Designing a minibinder against Mini-circle protein

The target is Mini-circle protein from Actinomycetes.

Target sequence: MTSTETVTGERADLLAMLAKHRFFLTFTTRGLTDDQARQRTTASELCLGGLIKHVTATERGWGDFIVEGASAMPNFEEMTEDDFKQRENEFKLLPDETLAGVIAEYEAVARRTDELVAAVDLNASRELPKAPWFTDKEWSNRRVLMHIIAETAQHAGHADIIRESLDGQKSMG

Starting binder sequence: SFEADLRRILRDRGYTEEQIEQFFANLEETMSKELLKRMRNDPEGSKALLAVIKYYIDKFGDR

Folding the sequences together gives this model.
């Protein structure tokens, strides 16, 4: 009986890159308290807990786009001042949030993304919503997954510097 | 000004001049006229709008 769940070379490569950068992102938080994960250590005012939240929200949003299309994405025309405030909160570990909680949410979103990598037609495309920051008309599922990997890798690099600033520990190596 | 600041942000992110002009056209087409007018005429509103646009370029942009 042949399993249909075997991941192909490209799908295996996507999964490996996702897993690699998720590991380096979350590894930066090892041994930290919630207060340390809430601490802002650079001029950019980024914190480790907020970076995890941001990467989670980005990955969830793009996963929703793969499944539902443009209707799953923010409608810029309808944004309010409260929406601006919520965007800022995405980069903060709020007083009622914990590092363990944001990591658990990230892991749940990551599991959903891995299921999409295994199941979706990588060549299928959906139209991007109308917004100033999109110059392309559509993205394939492959392109969306590549974007998620790039976002995770970039922010893992940010997280590494923030962790070093907190206590000298480095995520690489 | 809002326009000058936004052009600087876009150039810093690798947008060409043609892409910048397309960005402005899309902004006028997709944003509420009332919200855009209010934010351009208010220094705090302009800063908030620039921050939101920068956030969405970084989170969702195809650059």
């Amino acid at each position: 009986m042949t399993s249909t769940e075997t991941v192909t070379g490209e799908r295996a490569d996507l999964l490996a890159m996702l897993a690699k950068h998720r590991f380096f992102l979350t590894f930066t938080t090892r041994g930290l308290t919630d207060d340390q994960a809430r601490q802002r250590t650079t001029a950019s005012e980024l914190c480790l807990g907020g970076l995890i939240k941001h990467v989670t929200a980005t990955e969830r949003g793009w996963g929703d786009f793969i499944v539902e299309g443009a209707s799953a994405m923010p409608n810029f025309e309808e944004m309010t001042e409260d929406d601006f405030k919520q965007r800022e909160n995405e980069f903060k570990l709020l007083p009622d949030e914990t590092l363990a909680g944001v990591i658990a949410e990230y892991e749940a979103v990551a599991r959903r993304t891995d299921e999409l990598v295994a199941a979706v037609d990588l060549n299928a495309s959906r139209e991007l919503p109308k917004a100033p920051w999109f110059t392309d008309k559509e993205w394939s599922n492959r392109r969306v997954l590549m974007h998620i990997i790039a976002e995770t890798a970039q922010h893992a690099g940010h997280a590494d510097i923030i962790r070093e600033s907190l206590d000298g520990q480095k995520s690489m190596g | 000004s809002f326009e000058a600041d936004l052009r600087r942000i876009l150039r810093d992110r690798g947008y060409t001049e043609e892409q910048i002009e397309q960005f402005f056209a899309n902004l006028e087409e997709t944003m509420s006229k009332e919200l855009l007018k209010r934010m351009r005429n208010d220094p705090e509103g302009s800063k908030a709008l620039l921050a939101v646009i920068k956030y969405y370029i970084d989170k969702f942009g195809d650059r």

Every structure and binding effect described here comes from computation, and none from measurement.

The first step makes two swaps in the binder, Thr30→Pro and Tyr56→Val. Thr30, in helix 2, rests against the target's Lys130, while Tyr56, in helix 4, lies against its Pro74, Met79 and Trp133. The pair is predicted to weaken binding, so the starting design remains the reference, the best design so far. The variant cannot be placed reliably on the target. Proline can disrupt a helix and valine offers much less surface than tyrosine, so either could be responsible.

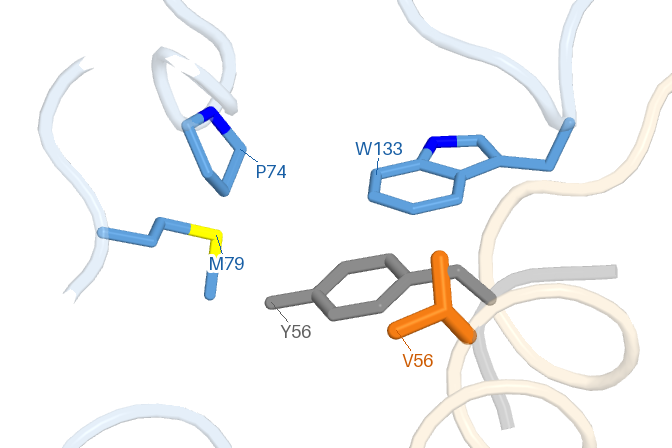
Tyr56→Val beside the target's Pro74, Met79 and Trp133, with the old side chain gray, the new one orange and target residues blue. These views use one predicted model apiece and draw its polar contacts as dashes; a bond that most other predictions lack is treated as absent in the text.

Next come Phe60→Tyr and Asp62→Glu. Phe60, in helix 4, sits among the target's Trp62, Met73, Pro74 and Phe134. The binder's Asp62, in the terminal loop, hydrogen-bonds to target Trp133, Thr135 and Asp136. The modelled interaction gets stronger, and this design becomes the reference. Tyr60 keeps an aromatic ring in a largely hydrophobic site and here touches Trp133 instead of Pro74. Glu62 loses the backbone bond to Trp133 but keeps the others and lies along Asp136, despite their like charges. These modest changes may refine the fit, though their effects cannot be separated.

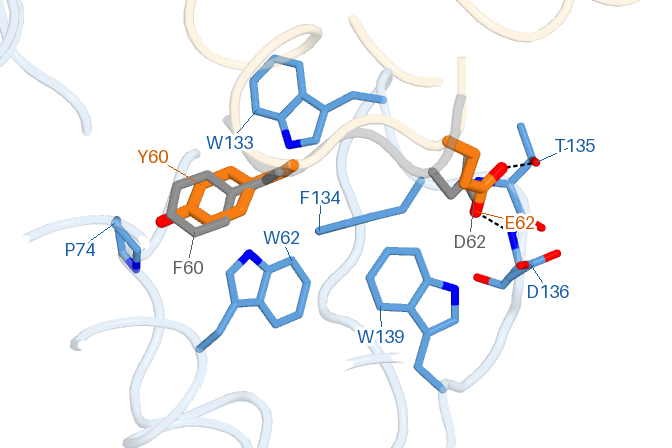
Phe60→Tyr and Asp62→Glu with the target's Trp62, Pro74, Trp133 to Asp136 and Trp139.

The third step pairs Asn26→Thr, in helix 2, with Ala48→Leu, in helix 4. Asn26 touches the target's Pro132, and Ala48 its Phe84. Together they are predicted to improve binding, and both are carried into a new reference. Thr26 spans target Lys130, Ala131 and Pro132, while Leu48 reaches Lys85 as well as Phe84. Each adds nonpolar carbon at the interface, a plausible source of the gain.

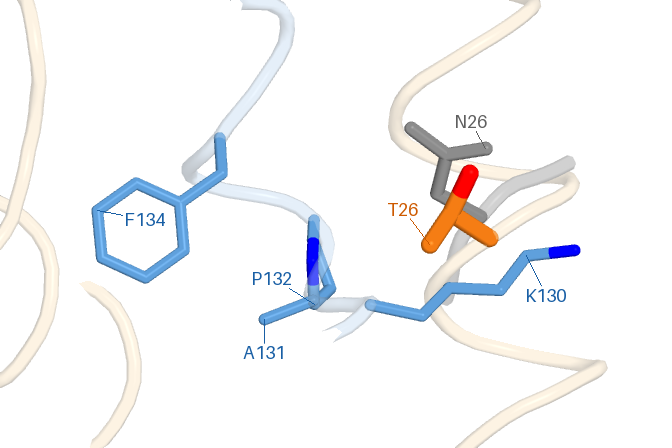
Asn26→Thr beside the target's Lys130, Ala131, Pro132 and Phe134.

Step four tries Phe23→Ile and Tyr56→Ala. Phe23, in helix 2, leans on the target's Pro132 and Trp133, and Tyr56 now meets its Phe76, Met79 and Trp133. Binding is predicted to weaken sharply, and neither swap is kept. Ile23 trades Trp133 for Thr135, and Ala56 reaches only Trp133. Removing both rings probably leaves this hydrophobic surface poorly covered.

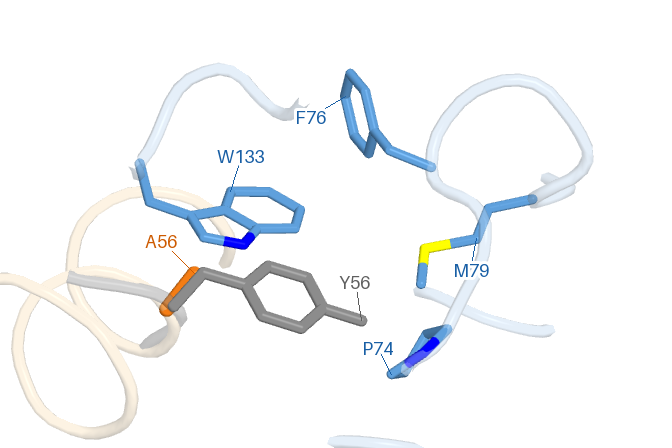
Tyr56→Ala with the target's Pro74, Phe76, Met79 and Trp133.

Step five combines Glu29→Trp with Tyr56→Phe. Glu29, in helix 2, forms a salt bridge with the target's Lys130, and Tyr56 has the same neighbours as before. The combination is predicted to impair binding and is set aside. Trp29 still touches Lys130 but cannot pair with its charge, whereas Phe56 keeps tyrosine's partners and adds target Phe84. The lost salt bridge is the likelier cost, though this step alone cannot show it.

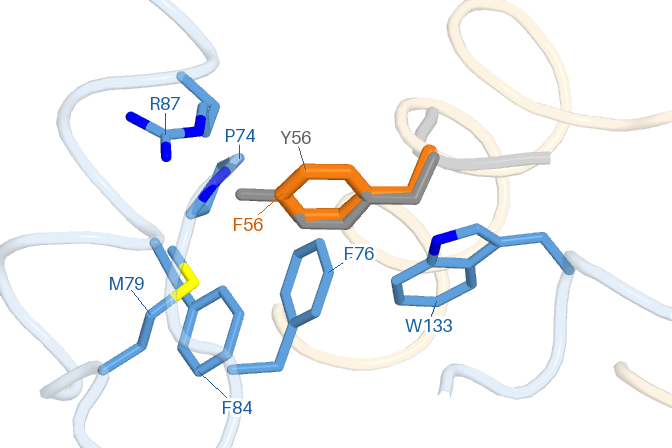
Tyr56→Phe among the target's Pro74, Phe76, Met79, Phe84, Arg87 and Trp133.

Met39→Ile and Val52→Phe follow. Met39, in helix 3, and Val52, in helix 4, both contact the target's Phe84, and Val52 also meets its Arg87. The modelled interaction gets much weaker, so the reference stands. Ile39 only grazes Phe84, while Phe52 extends to target Phe76 and Met79. Farther along, the binder's Asp58 loses its hydrogen bond to target His54. The bulky ring may shift helix 4, or isoleucine may lack methionine's reach. Extra contacts need not mean a better fit.

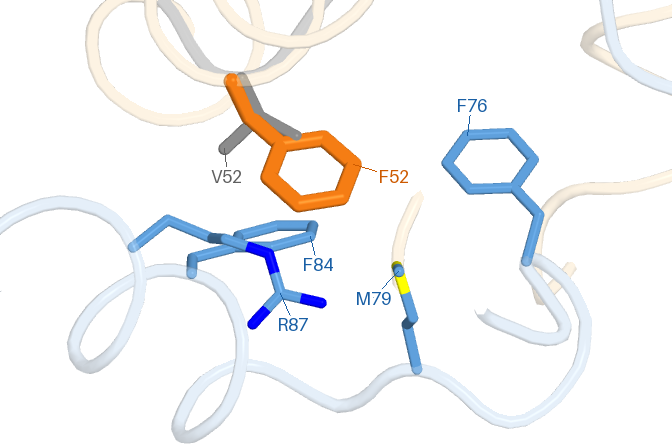
Val52→Phe beside the target's Phe76, Met79, Phe84 and Arg87.

Step seven is a single swap in helix 4, Lys59→Met. The lysine lies against the target's Thr58, forms a salt bridge with its Glu90 and makes backbone hydrogen bonds to its Trp62 and His147. Predicted binding is about the same, and lysine stays. Met59 gives up the salt bridge, keeps the backbone bonds and adds contact with target His54 and Ala57. Either the charge contributes little or the new packing offsets its loss.

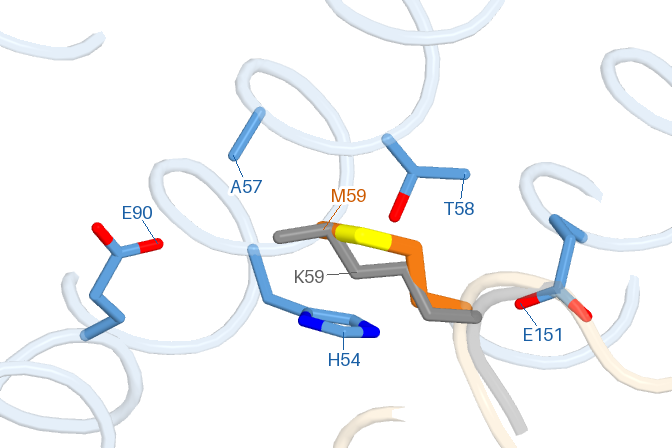
Lys59→Met with the target's His54, Ala57, Thr58, Glu90 and Glu151.

Step eight brings Tyr55→Trp and Gly61→Glu. Tyr55, in helix 4, nestles against the target's His54, Arg87, Glu90 and Phe91 and hydrogen-bonds to Glu90. Gly61, in the terminal loop, just brushes target Trp133 and His147. These swaps are predicted to diminish binding and are dropped. Trp55 keeps the hydrogen bond but loses His54. Glu61 meets target Trp133 and Phe134, while the binder's Glu62 gains a salt bridge to target Arg143 and loses its bonds to Thr135. The larger ring may fit less well, or the loop may need glycine's flexibility.

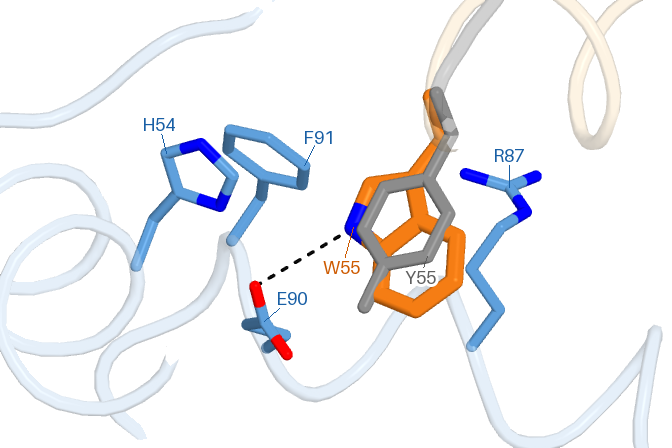
Tyr55→Trp with the target's His54, Arg87, Glu90 and Phe91.

Then come Leu27→Met and Asp58→Leu. Leu27, in helix 2, bridges the target's Phe76 and Pro132. Asp58, in helix 4, hydrogen-bonds to target His54 and sits near the similarly charged Glu151. The modelled interaction gets weaker, leaving the reference in place. Met27 retains only Pro132, and Leu58 touches His54 and His155 but cannot hydrogen-bond through its side chain. Any relief of charge repulsion seems outweighed by the lost bond, the lost Phe76 contact or both.

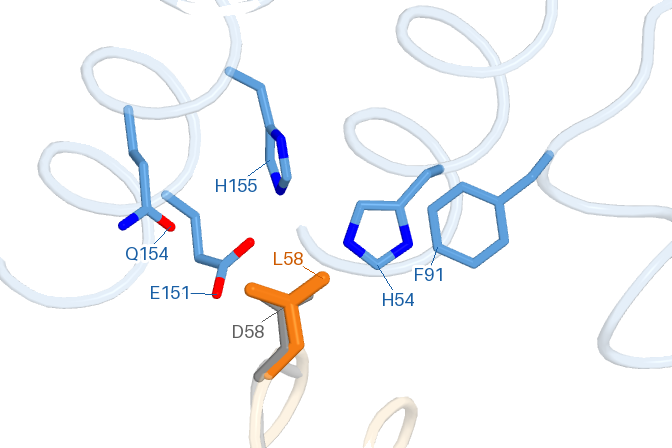
Asp58→Leu near the target's His54, Phe91, Glu151, Gln154 and His155.

Step ten introduces Phe23→Arg and Tyr60→Met. Phe23 covers the target's Pro132 and Trp133, and Tyr60 lies among its Trp62, Met73, Pro74 and Phe134. The swaps are predicted to impair binding severely and are discarded. No dependable bound arrangement emerges, so there are no new contacts to read. A charge at a hydrophobic site and a flexible chain in place of a ring are both plausible causes.

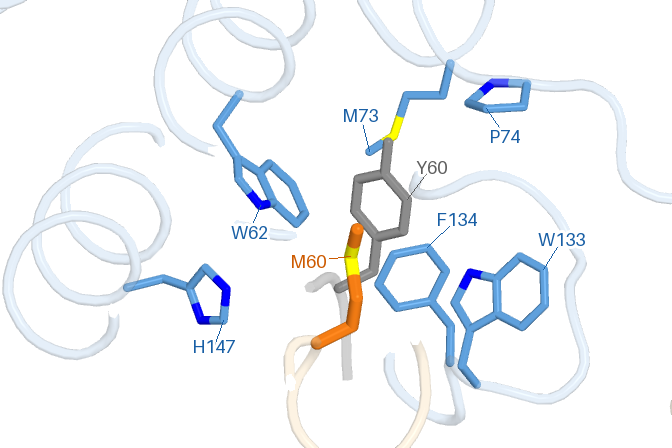
Tyr60→Met with the target's Trp62, Met73, Pro74, Trp133, Phe134 and His147.

In step eleven the swaps are Phe23→Leu, at the target's Pro132 and Trp133, and Lys59→Arg, at its Thr58 and Glu90. The modelled interaction becomes far weaker, and the reference holds. Arg59 preserves lysine's contacts and adds a hydrogen bond to the backbone of target Ala57, but Leu23 no longer reaches Trp133. Suspicion falls on position 23, since isoleucine there lost the same contact, although neither swap is tested alone.

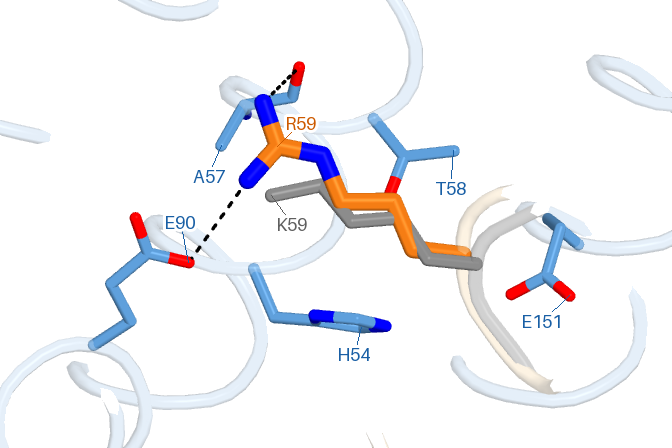
Lys59→Arg beside the target's His54, Ala57, Thr58, Glu90 and Glu151.

Step twelve joins Thr26→Ile to Ile57→Lys. Thr26 runs along the target's Lys130, Ala131 and Pro132, while Ile57, in helix 4, has only glancing contact with its Trp133. This is predicted to diminish binding greatly, and both swaps are abandoned. Lys57 lies against Trp133, but Ile26 keeps only Pro132, which the binder's Phe23 and Leu27 both lose. Phe23 also leaves Trp133. Helix 2 appears to be displaced from the target loop, and either swap could cause that.

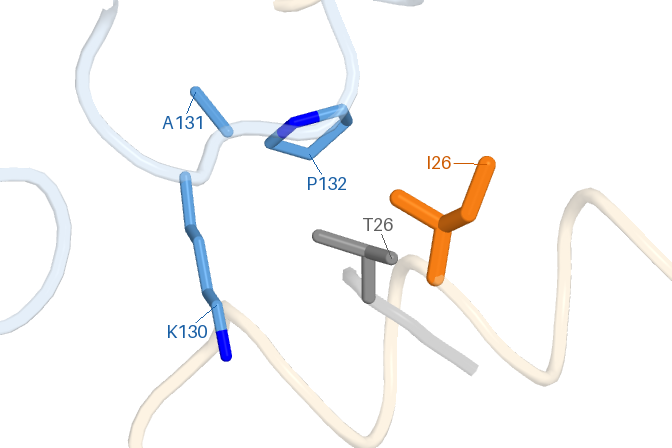
Thr26→Ile with the target's Lys130, Ala131 and Pro132.

Step thirteen makes Lys59→Gln and Glu62→Lys. Lys59 pairs with the target's Glu90, and the binder's Glu62 hydrogen-bonds to target Thr135 and Asp136 and touches Phe134 and Trp139. Predicted binding hardly changes, and the reference is retained. Gln59 hydrogen-bonds to target Gln154 instead, and Lys62 merely skims Thr135. The contacts do not readily explain why so much can be lost at so little cost, but both positions appear tolerant.

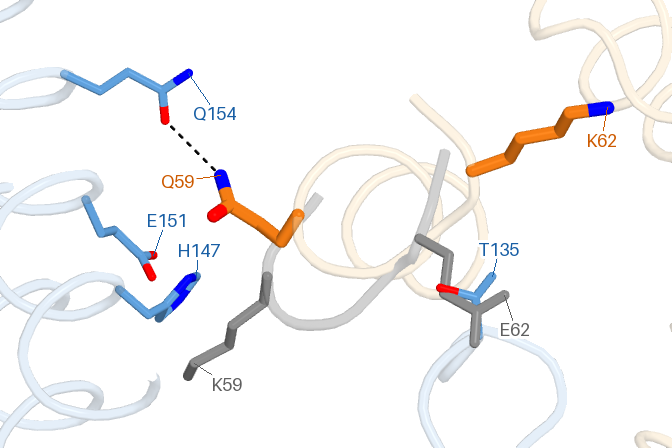
Lys59→Gln and Glu62→Lys, with the old binder laid onto the new pose, near the target's Thr135, His147, Glu151 and Gln154.

Arg38→Tyr and Ala51→Asp are next. Arg38, in helix 3, forms a salt bridge with the target's Glu81, and Ala51, in helix 4, is at the fringe of its Arg87. The modelled interaction stays about as strong, and neither swap is adopted. Tyr38 makes only faint contact with Glu81, and Asp51 forms no salt bridge with Arg87. The original charge pair may be worth little, as is common where water competes for the charges.

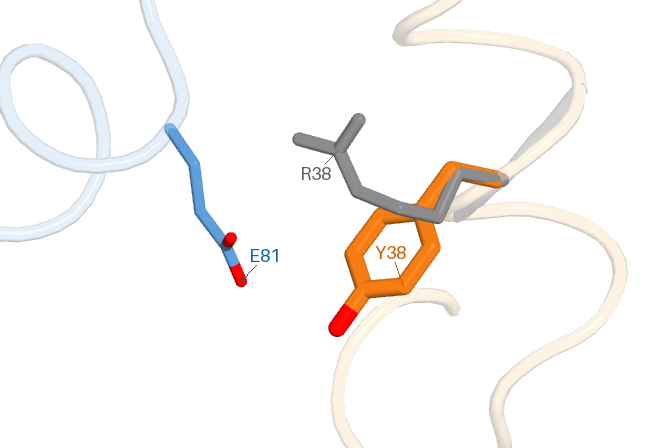
Arg38→Tyr beside the target's Glu81.

Step fifteen tests Met31→Trp alone. Met31, in the loop after helix 2, contacts the target's Phe76 and Phe84. The swap is predicted to leave binding essentially unchanged, so methionine stays. Trp31 keeps both partners and adds target Trp133, while the binder's Leu27 loses Phe76. The site seems to accept a larger hydrophobic group, with one contact traded for another.

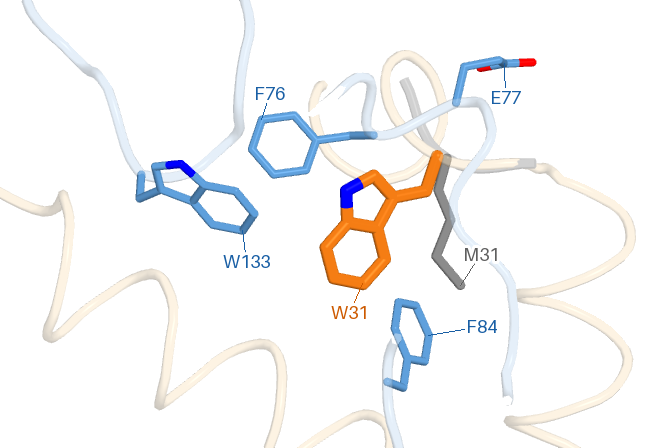
Met31→Trp among the target's Phe76, Glu77, Phe84 and Trp133.

Met31→Gln then changes the same residue, again starting from its contacts with target Phe76 and Phe84. This swap is predicted to weaken binding and is not kept. Gln31 hydrogen-bonds to the backbone of Phe76 but no longer packs against either ring, and the binder's Leu35 loses target Thr80. Glutamine is close to methionine in size, so together with the tryptophan result this suggests that hydrophobic character is what counts here.

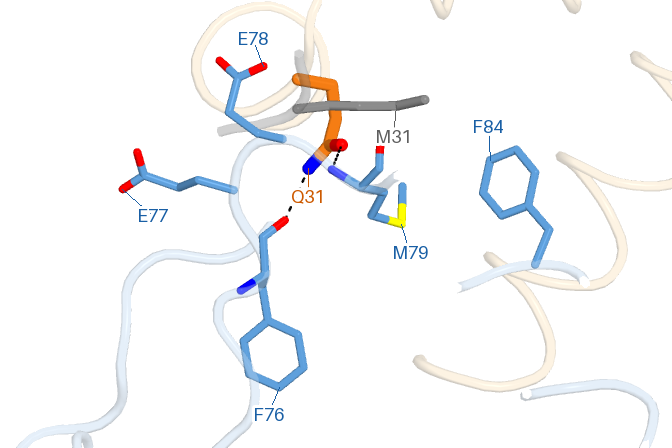
Met31→Gln with the target's Phe76, Glu77, Glu78, Met79 and Phe84.

Step seventeen pairs Leu27→Tyr with Ala51→Glu. Leu27 links the target's Phe76 and Pro132, while Ala51 scarcely meets its Arg87. The modelled interaction gets much weaker, and the reference is unchanged. Glu51 remains peripheral, but Tyr27 finds no stable partner on the target. The binder's Phe23 also loses target Trp133, and Thr26 loses Lys130 and Ala131. Since an acid at 51 was tolerated earlier, tyrosine is the likelier culprit, perhaps too bulky for helix 2 to seat properly.

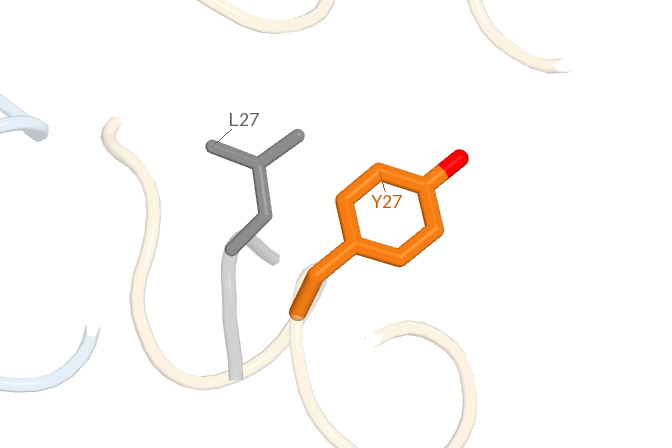
Leu27→Tyr, with the old binder laid onto the new pose and no target residue close enough to be drawn.

Step eighteen takes Tyr56→Phe by itself, where the tyrosine contacts the target's Phe76, Met79 and Trp133. It is predicted to boost binding and yields a new reference. Phe56 has the same partners, so the contacts alone do not explain the gain, but shedding the hydroxyl may spare the cost of burying a polar group. The result also points to Glu29→Trp as the harmful swap in step five.

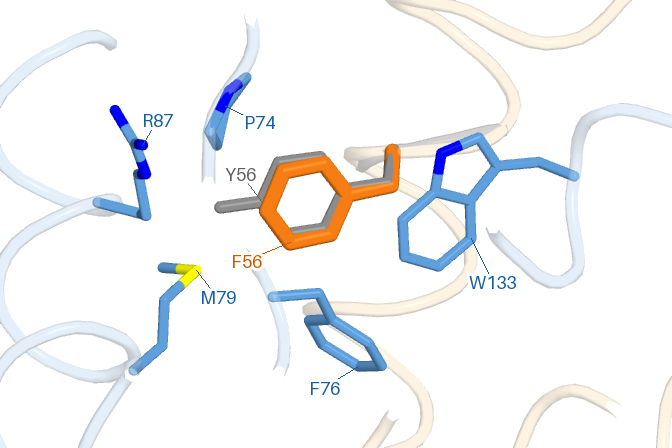
Tyr56→Phe with the target's Pro74, Phe76, Met79, Arg87 and Trp133.

This design is the best overall, carrying Asn26→Thr, Ala48→Leu, Tyr56→Phe, Phe60→Tyr and Asp62→Glu. Its interface is modelled with confidence, and it is predicted to bind far more strongly than the starting design.

Final binder sequence: SFEADLRRILRDRGYTEEQIEQFFATLEETMSKELLKRMRNDPEGSKLLLAVIKYFIDKYGER

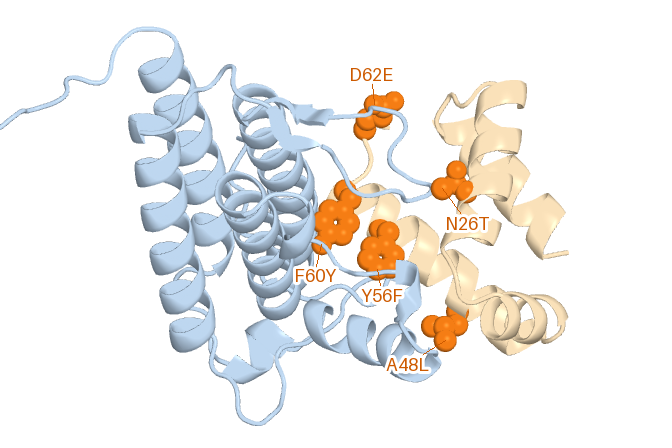
The whole final complex, with the target pale blue, the binder pale orange and side chains that differ from the start as orange spheres.

The predictions favor a binder that covers the target's hydrophobic patches with closely fitting side chains. The clearest evidence, from single swaps, is for phenylalanine over tyrosine at binder position 56, against target Phe76, Met79 and Trp133, and for a hydrophobic residue at 31, against Phe76 and Phe84. Paired swaps suggest keeping the binder's Phe23, Thr26 and Leu27 along the target's Pro132 loop, Tyr60 by its Trp62 and Phe134, and Met39, Leu48 and Val52 around its Phe84.

Among polar contacts, the predictions favor binder Glu29 opposite target Lys130 and, less certainly, Tyr55 bonded to Glu90 and Asp58 to His54. Binder positions 38, 51, 59 and 62 appear more forgiving. The changes to avoid, mostly judged from pairs, are removing the rings at 23, 56 or 60, putting bulky aromatics at 27 or 52, placing a polar side chain at 31 and introducing proline at 30.